The target is the C-terminal domain-containing protein GldM from Flavobacterium, a component of the machinery these bacteria use for gliding motility and protein secretion. The sequence used here may be one domain of it.

Target sequence: MKRLLLLFSLFFSLSFYGQNDQSEKQQTKEGCYVTINGIVQKGIVKMKKEQFKNMVIGYYINLQNQTVSDKAISFSIKIPGVQAEQIKGGKIDEHMYQKILRTASRGDKITFFDIKRNWKNSKFNGIICDGAAPLVIEIY

The binder is a minibinder of 67 residues, and it is the first parent.

Starting design: MKKKPYKAVLFDNEGDEVLVEKFASFKEAKKFMKKKARKLGYNFYIKKLTEDGYEIIYFFDVAEDDE

Everything below is computed: each outcome reports how a structure prediction model sees the interface, and nothing has been measured at the bench.

In the modelled pose, the binder sits against a target surface of mixed character. F113 offers an aromatic face, with T111 and P134 close by. D114 and D130 supply negative charge, K78 supplies positive charge, and a loop runs through P80 and G81. On the binder, strand 1 places K7 in a salt bridge with D130 and F11 against T111 and P134. Strand 3 brings Y45 onto F113 and D114, and K47 into a salt bridge with D114. On strand 4, I56 also covers F113 and D114, while F59 lies over K78, T111 and F113. Among the loops, E14 rests on target G43 and E17 on target P134. E64 forms a salt bridge with K78, and its side chain hydrogen-bonds to the backbone of G81.

The first variant is K47R + F59S. In the parent, K47 pairs with target D114, and F59 packs against K78, T111 and F113. Together the replacements are expected to hurt, by a plain margin. The model no longer settles on a reliable placement, so there are no new contacts to read. Serine is small and polar, so lost aromatic packing on F113 is a likely contributor, but the pair does not separate the two changes. The parent stays as it was.

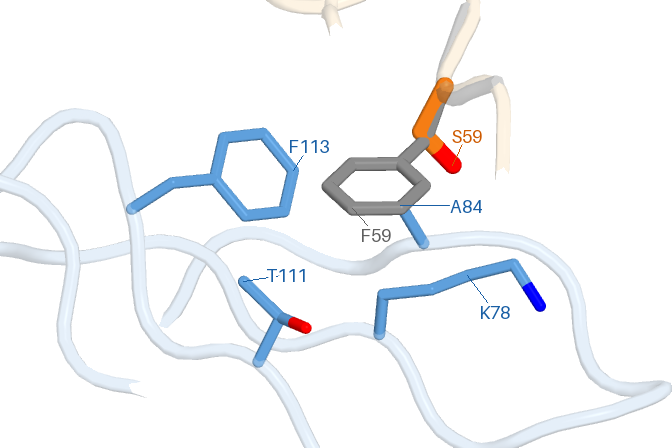
F59S beside target residues K78, A84, T111 and F113, with the variant laid onto the earlier design's pose; the old side chain is gray, the new one orange and the target's residues blue. Each close-up shows one of several predicted models, with close polar atoms joined by dashes; the discussion ignores those that don't recur across predictions.

Next comes N13R, a single replacement in a binder loop. N13 sits at the margin of the interface, only grazing target I44. This one is expected to help, clearly though not dramatically. R13 still makes only glancing contact, now with I44 and V136. Arginine is longer and positively charged, but contacts this light don't really explain the gain. The variant becomes the new parent, carrying R13 forward.

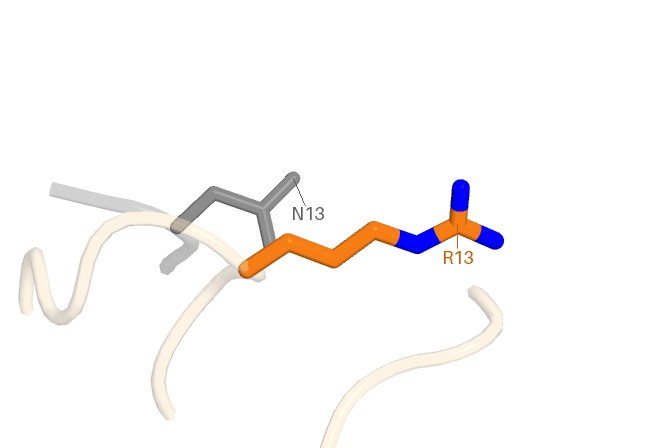
N13R, with no target residue close enough to be drawn.

The following variant is R13N + E55K. It returns position 13 to asparagine and puts a lysine on strand 4, where E55 has no steady contact with the target. R13 itself only skims I44 and V136. The prediction is that the pair hurts, again plainly. N13 grazes the same target residues as R13 did, and K55 still reaches nothing consistently. The contacts therefore give no reason for the drop, and either replacement could be behind it. R13 and E55 stay.

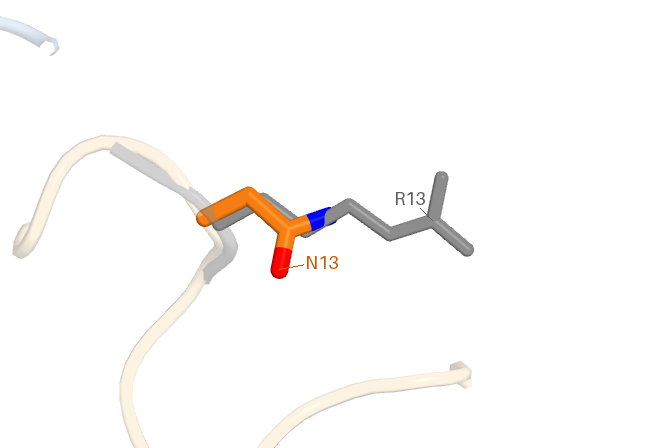
R13N, with no target residue close enough to be drawn.

K47S + L49P changes two positions on strand 3. K47 holds the salt bridge with target D114, while L49 makes no steady contact with the target. The model expects this variant to hurt badly, and it finds no dependable pose. Serine carries no charge to answer D114, and proline fits poorly within a strand, so both replacements are plausible culprits and neither can be singled out. The parent is kept.

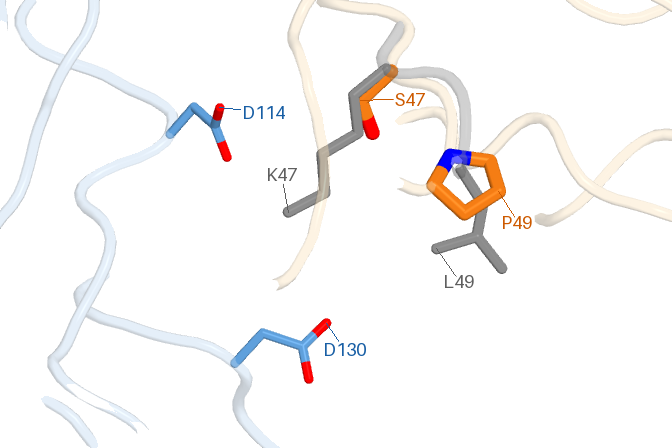
K47S and L49P near target residues D114 and D130, with the variant laid onto the earlier design's pose.

F11L stands alone. F11, on strand 1, packs against target T111 and P134. Swapping it for leucine is expected to hurt by a large margin, and the binder's position on the target becomes uncertain. Leucine is still hydrophobic, so greasiness by itself does not seem to be enough here. The likelier loss is the broad, flat aromatic ring lying against P134. F11 remains in the parent.

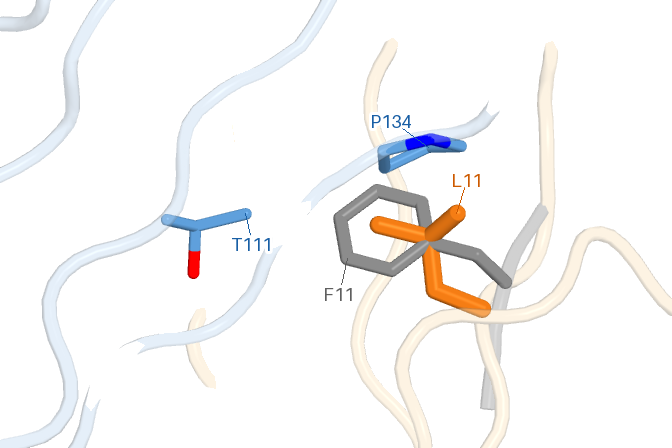
F11L beside target residues T111 and P134.

K47R + E64T touches both charged ends of the interface. K47 pairs with target D114; E64 pairs with K78 and hydrogen-bonds through its side chain to the backbone of G81. A large loss is predicted, with no trustworthy arrangement of the two proteins. Arginine keeps the positive charge at position 47, whereas threonine gives up the negative charge that faces K78. That makes E64T the more suspect of the two, though this variant cannot prove it. Neither replacement is carried forward.

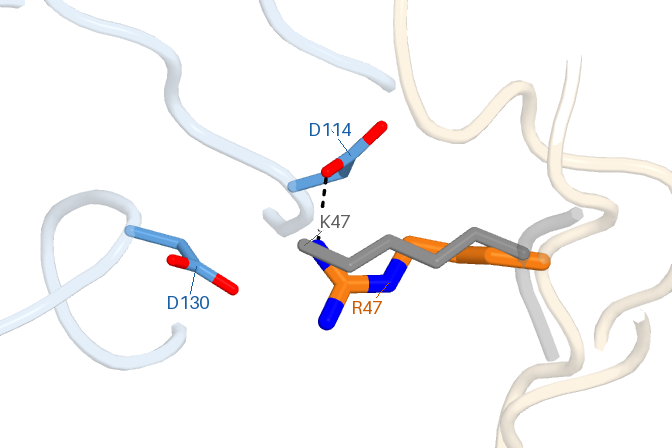
K47R beside target residues D114 and D130.

G15Y + E64W puts two large aromatic residues into binder loops. G15 lightly brushes target A133, P134 and V136, and E64 has the same contacts with K78 and G81 as before. This variant, too, is expected to hurt a great deal, and the modelled pose cannot be relied on. Tryptophan has no negative charge to offer K78, while tyrosine adds bulk where there was no side chain at all. The pair leaves their shares unresolved, and the parent is unchanged.

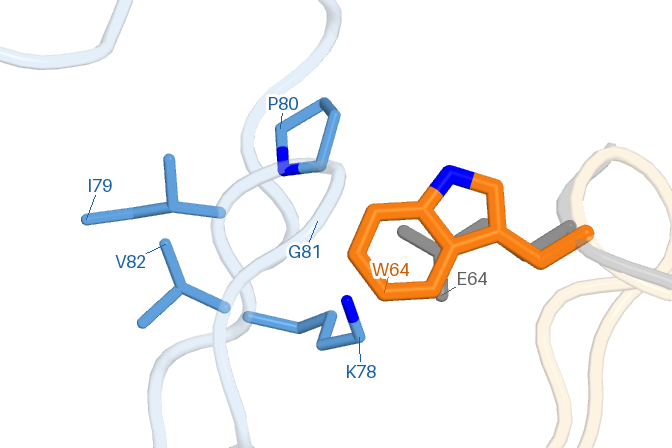
E64W near target residues K78, I79, P80, G81 and V82, with the variant laid onto the earlier design's pose.

E64R takes position 64 by itself, reversing the charge of the residue that meets target K78 and G81. It is expected to hurt, plainly but less severely than the paired variant before it. R64 packs against P80 and G81, but the salt bridge with K78 is gone. Like charges repel, so an arginine near K78 is a poor electrostatic match, and the new packing evidently does not make up for it in the prediction. E64 stays.

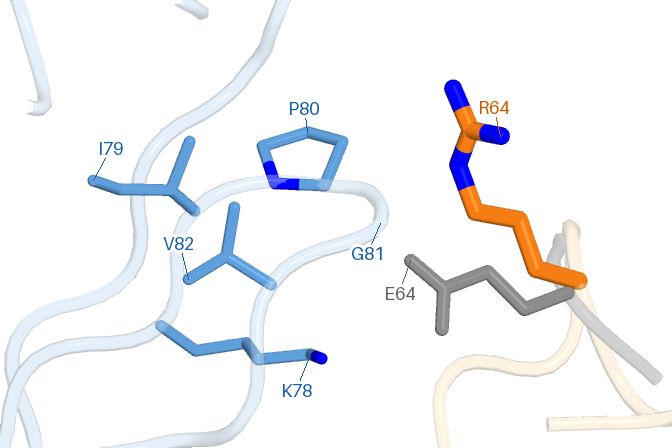
E64R beside target residues K78, I79, P80, G81 and V82.

K47R + I56V combines a like-charged replacement on strand 3 with a slight trimming of a side chain on strand 4. K47 pairs with target D114, and I56 packs on F113 and D114. The model expects this variant to help, and by a large margin. R47 now packs on D114 and forms salt bridges with both D114 and D130, while V56 keeps the packing that I56 had. Wider charge pairing by arginine may contribute, but the two replacements arrive together and the credit stays shared. The variant is the new parent, with R47 and V56 on board.

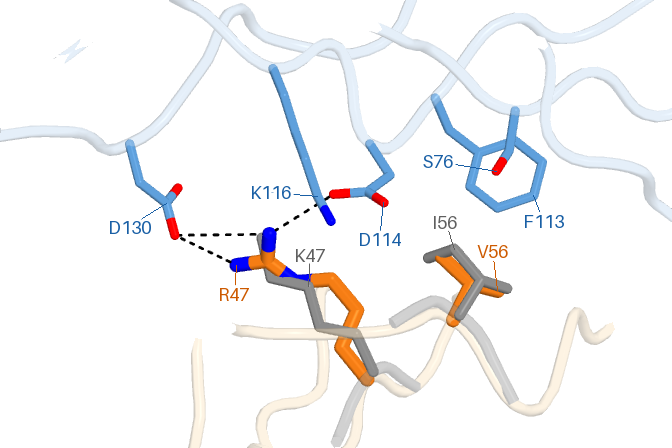
I56V and K47R beside target residues S76, F113, D114, K116 and D130.

R47H + F59V follows. R47 has the salt bridges with target D114 and D130, and F59 still packs on K78, T111 and F113. Together these replacements are expected to hurt severely, and the model loses confidence in where the binder sits. Histidine is a weaker and less dependable source of positive charge, and valine has no aromatic ring. Either change could matter, and they are not tested apart. The parent keeps R47 and F59.

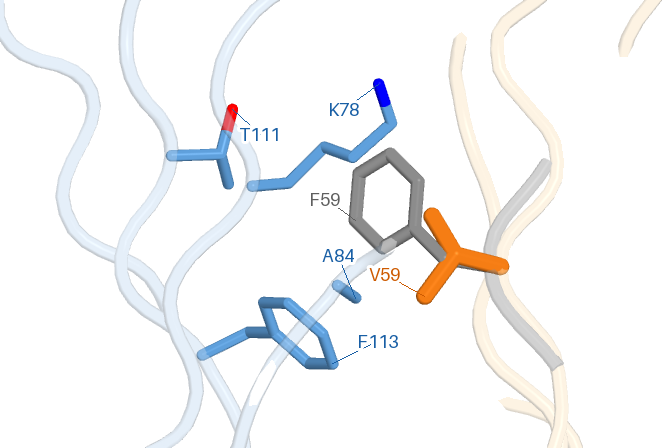
F59V near target residues K78, A84, T111 and F113, with the variant laid onto the earlier design's pose.

E64Y returns to position 64 with a single replacement. E64 still forms its salt bridge with target K78 and its hydrogen bond to the backbone of G81. Tyrosine here is expected to hurt, by a plain margin. Y64 packs on P80, but it has no negative charge for K78. Elsewhere, K7 loses its salt bridge with D130, so the change is not confined to one corner. The lost charge pairing is the simplest explanation, and E64 is retained.

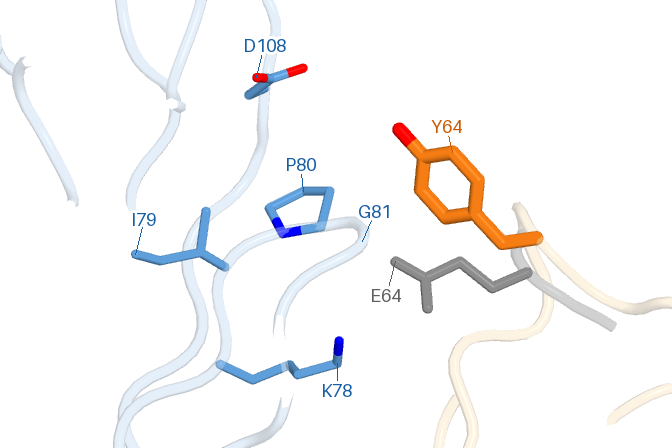
E64Y beside target residues K78, I79, P80, G81 and D108.

E21R + R47K reverses a charge on strand 2, where E21 has no steady target contact, and restores lysine at position 47, where R47 engages D114 and D130. This variant is expected to help. R21 still touches nothing on the target, and K47 keeps salt bridges with both D114 and D130. E14 also gains packing on I44. Since lysine holds the same acidic pair that arginine did, the charge at position 47 is preserved, but the contacts do not show which replacement brings the improvement. Both go forward in the new parent.

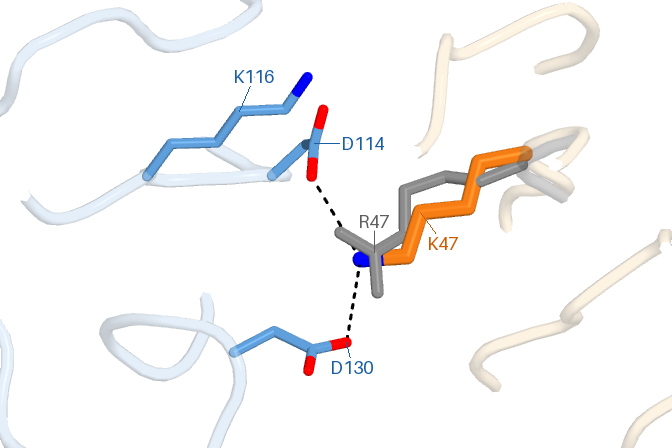
R47K beside target residues D114, K116 and D130.

E55S is a lone replacement on strand 4, at a position with no steady target contact. The model sees it as roughly neutral, expected neither to help nor to hurt. S55 lightly touches K116, and E14 loses its packing on I44. Neither shift appears to weigh much, which suits a residue at the edge of the interface. With no gain to carry, E55 stays.

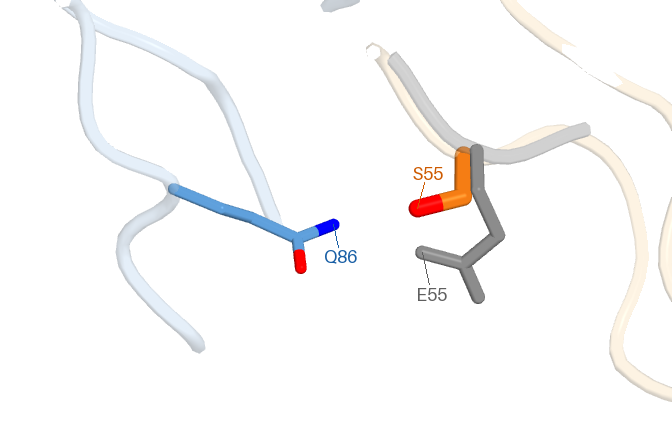
E55S, with target residue Q86 drawn.

V62I + D66N alters two loop residues near the end of the binder, neither with steady contact to the target. Here again the prediction barely moves, and the pair is expected to make no real difference. I62 and N66 remain clear of the target, and E14 again lets go of I44. Side chains that don't meet the target have little direct way to affect it. The parent is unchanged.

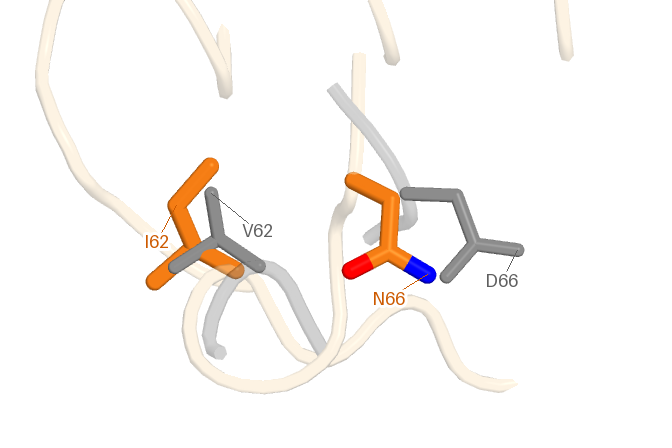
V62I and D66N, with no target residue close enough to be drawn.

F11L + G15Q revisits strand 1 and the loop after it. F11 packs on target T111 and P134, and G15 brushes A133, P134 and V136. The pair is expected to hurt by a large margin, with no settled pose to describe. The leucine alone drew an equally severe verdict in an earlier parent, which again points to the need for an aromatic ring at position 11. Whether the glutamine adds any harm is unclear. F11 and G15 both stay.

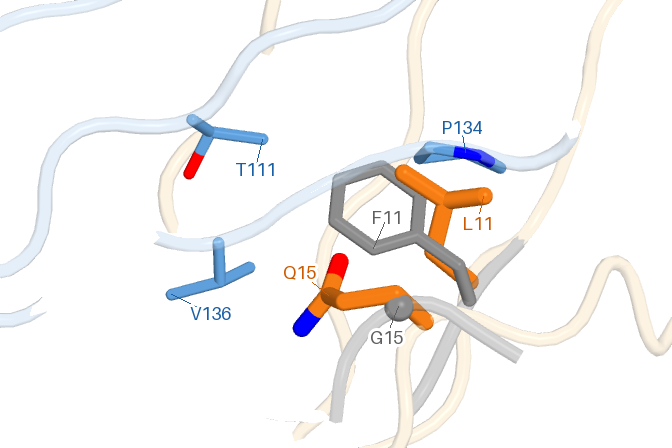
G15Q and F11L beside target residues T111, P134 and V136.

V56L is a single replacement on strand 4, where V56 packs on target F113 and D114. Leucine is expected to hurt here, plainly. L56 keeps its packing on F113 but loses D114, and neighboring F59 shifts as well, giving up T111 and picking up A84. The larger, differently branched side chain probably fits less neatly beside F59. The parent keeps V56.

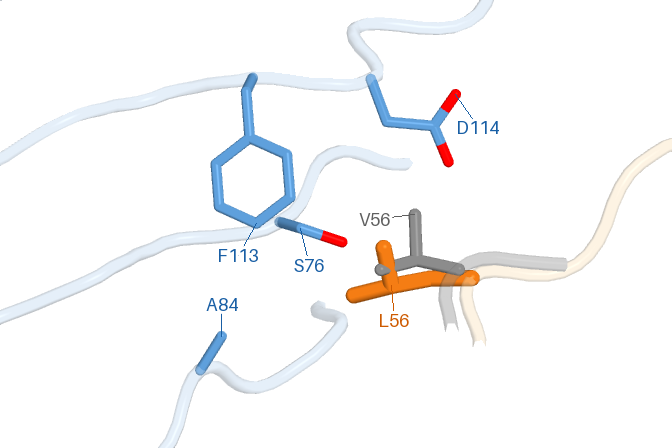
V56L beside target residues S76, A84, F113 and D114.

Y45R + F59G removes two aromatic residues at once. Y45 packs on target F113 and D114, and F59 on K78, T111 and F113. A heavy loss is expected, and the model can no longer place the binder with any assurance. Much of the aromatic cover over F113 disappears with this pair, a likely reason for the drop, though the share owed to each position is unknown. Both aromatics remain in the parent.

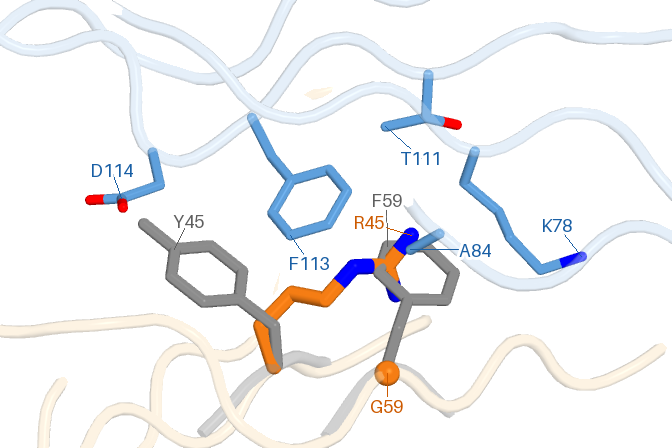
F59G and Y45R near target residues K78, A84, T111, F113 and D114, with the variant laid onto the earlier design's pose.

K7L + Y45F makes two positions less polar. K7 forms a salt bridge with target D130, and Y45 packs on F113 and D114. This variant is expected to hurt badly. L7 has no steady contact with the target, and F45 packs on F113 but no longer on D114. Leucine cannot pair with an acid, so the lost charge at D130 probably matters. The phenylalanine may matter too, and the pair does not decide between them. K7 and Y45 stay.

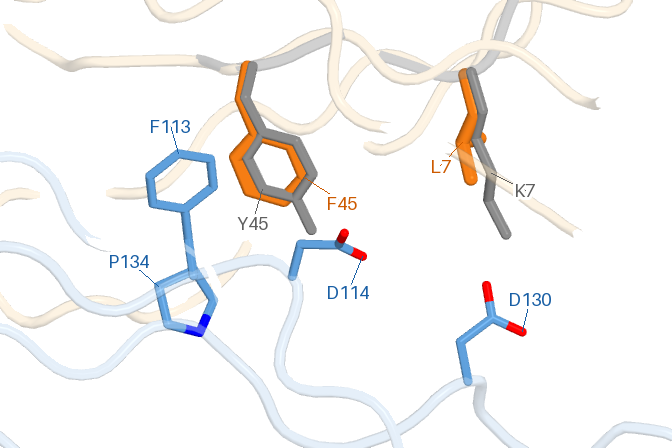
Y45F and K7L beside target residues F113, D114, D130 and P134.

R13M + Y45F brings the same phenylalanine together with a methionine in the loop. R13 only grazes target I44 and V136, while Y45 packs on F113 and D114. Again the variant is expected to hurt by a large margin. M13 skims I44, K109 and V136, and F45 this time packs on both F113 and D114. With contacts so well preserved, the listed interactions do not account for the drop. Lost polarity at either position is possible, but unproven. The parent stands.

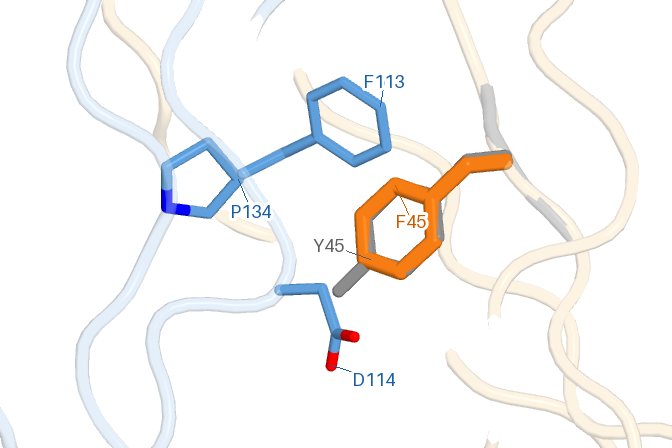
Y45F beside target residues F113, D114 and P134.

That leaves the E21R + R47K variant as the overall best, and it is expected to be far better than the starting design. It differs from the start by R13, R21 and V56; position 47 is lysine once more.

Final design: MKKKPYKAVLFDREGDEVLVRKFASFKEAKKFMKKKARKLGYNFYIKKLTEDGYEVIYFFDVAEDDE

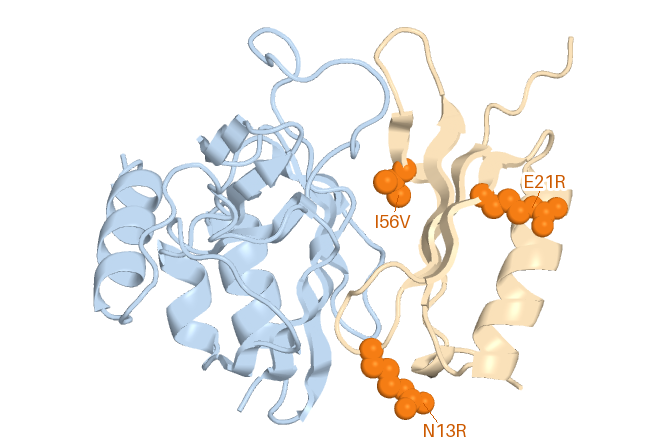
The whole final complex, with the target in pale blue, the binder in pale orange and the side chains that differ from the start as orange spheres.

In its confident modelled interface, K7 pairs with target D130, K47 with both D114 and D130, and E64 with K78. F11, Y45, V56 and F59 supply the main packing, E14 and E17 add loop contacts, and the backbone of Y54 hydrogen-bonds to K116.

What the predictions favor, then, is a binder that matches this surface in both charge and shape. Position 11 calls for an aromatic residue against T111 and P134; this is among the firmest lessons, since leucine alone is expected to hurt badly. Position 64 calls for an acid facing K78, because arginine and tyrosine each look worse on their own, even while finding new packing on the P80 loop. Position 56 favors a compact, branched residue over F113 and D114: valine sits in the best design, isoleucine was workable at the start, and leucine looks worse.

Position 47 appears to want a positive charge for D114 and D130. Lysine and arginine both occur in improved designs, while serine and histidine appear only in losing pairs. K7 probably serves D130 in the same way, although its one replacement came with another. Aromatic residues at 45 and 59 look valuable around F113, and tyrosine may be preferable to phenylalanine at 45, but every test of these two positions was a paired one.

Arginine at 13 is favored over asparagine for reasons the contacts do not reveal, and the benefit of R21 remains tangled with the change at 47. Changes at 55, 62 and 66 can be neutral, though lysine at 55 appeared in a losing pair. Filling in G15 has no support so far, again only from pairs. The packing of E14 on I44 is not worth chasing for its own sake, since it vanishes without any predicted cost. Above all, the predictions advise against giving up the charges that face D114, D130 and K78, or the aromatic packing around F113 and P134, for new contacts at the edge.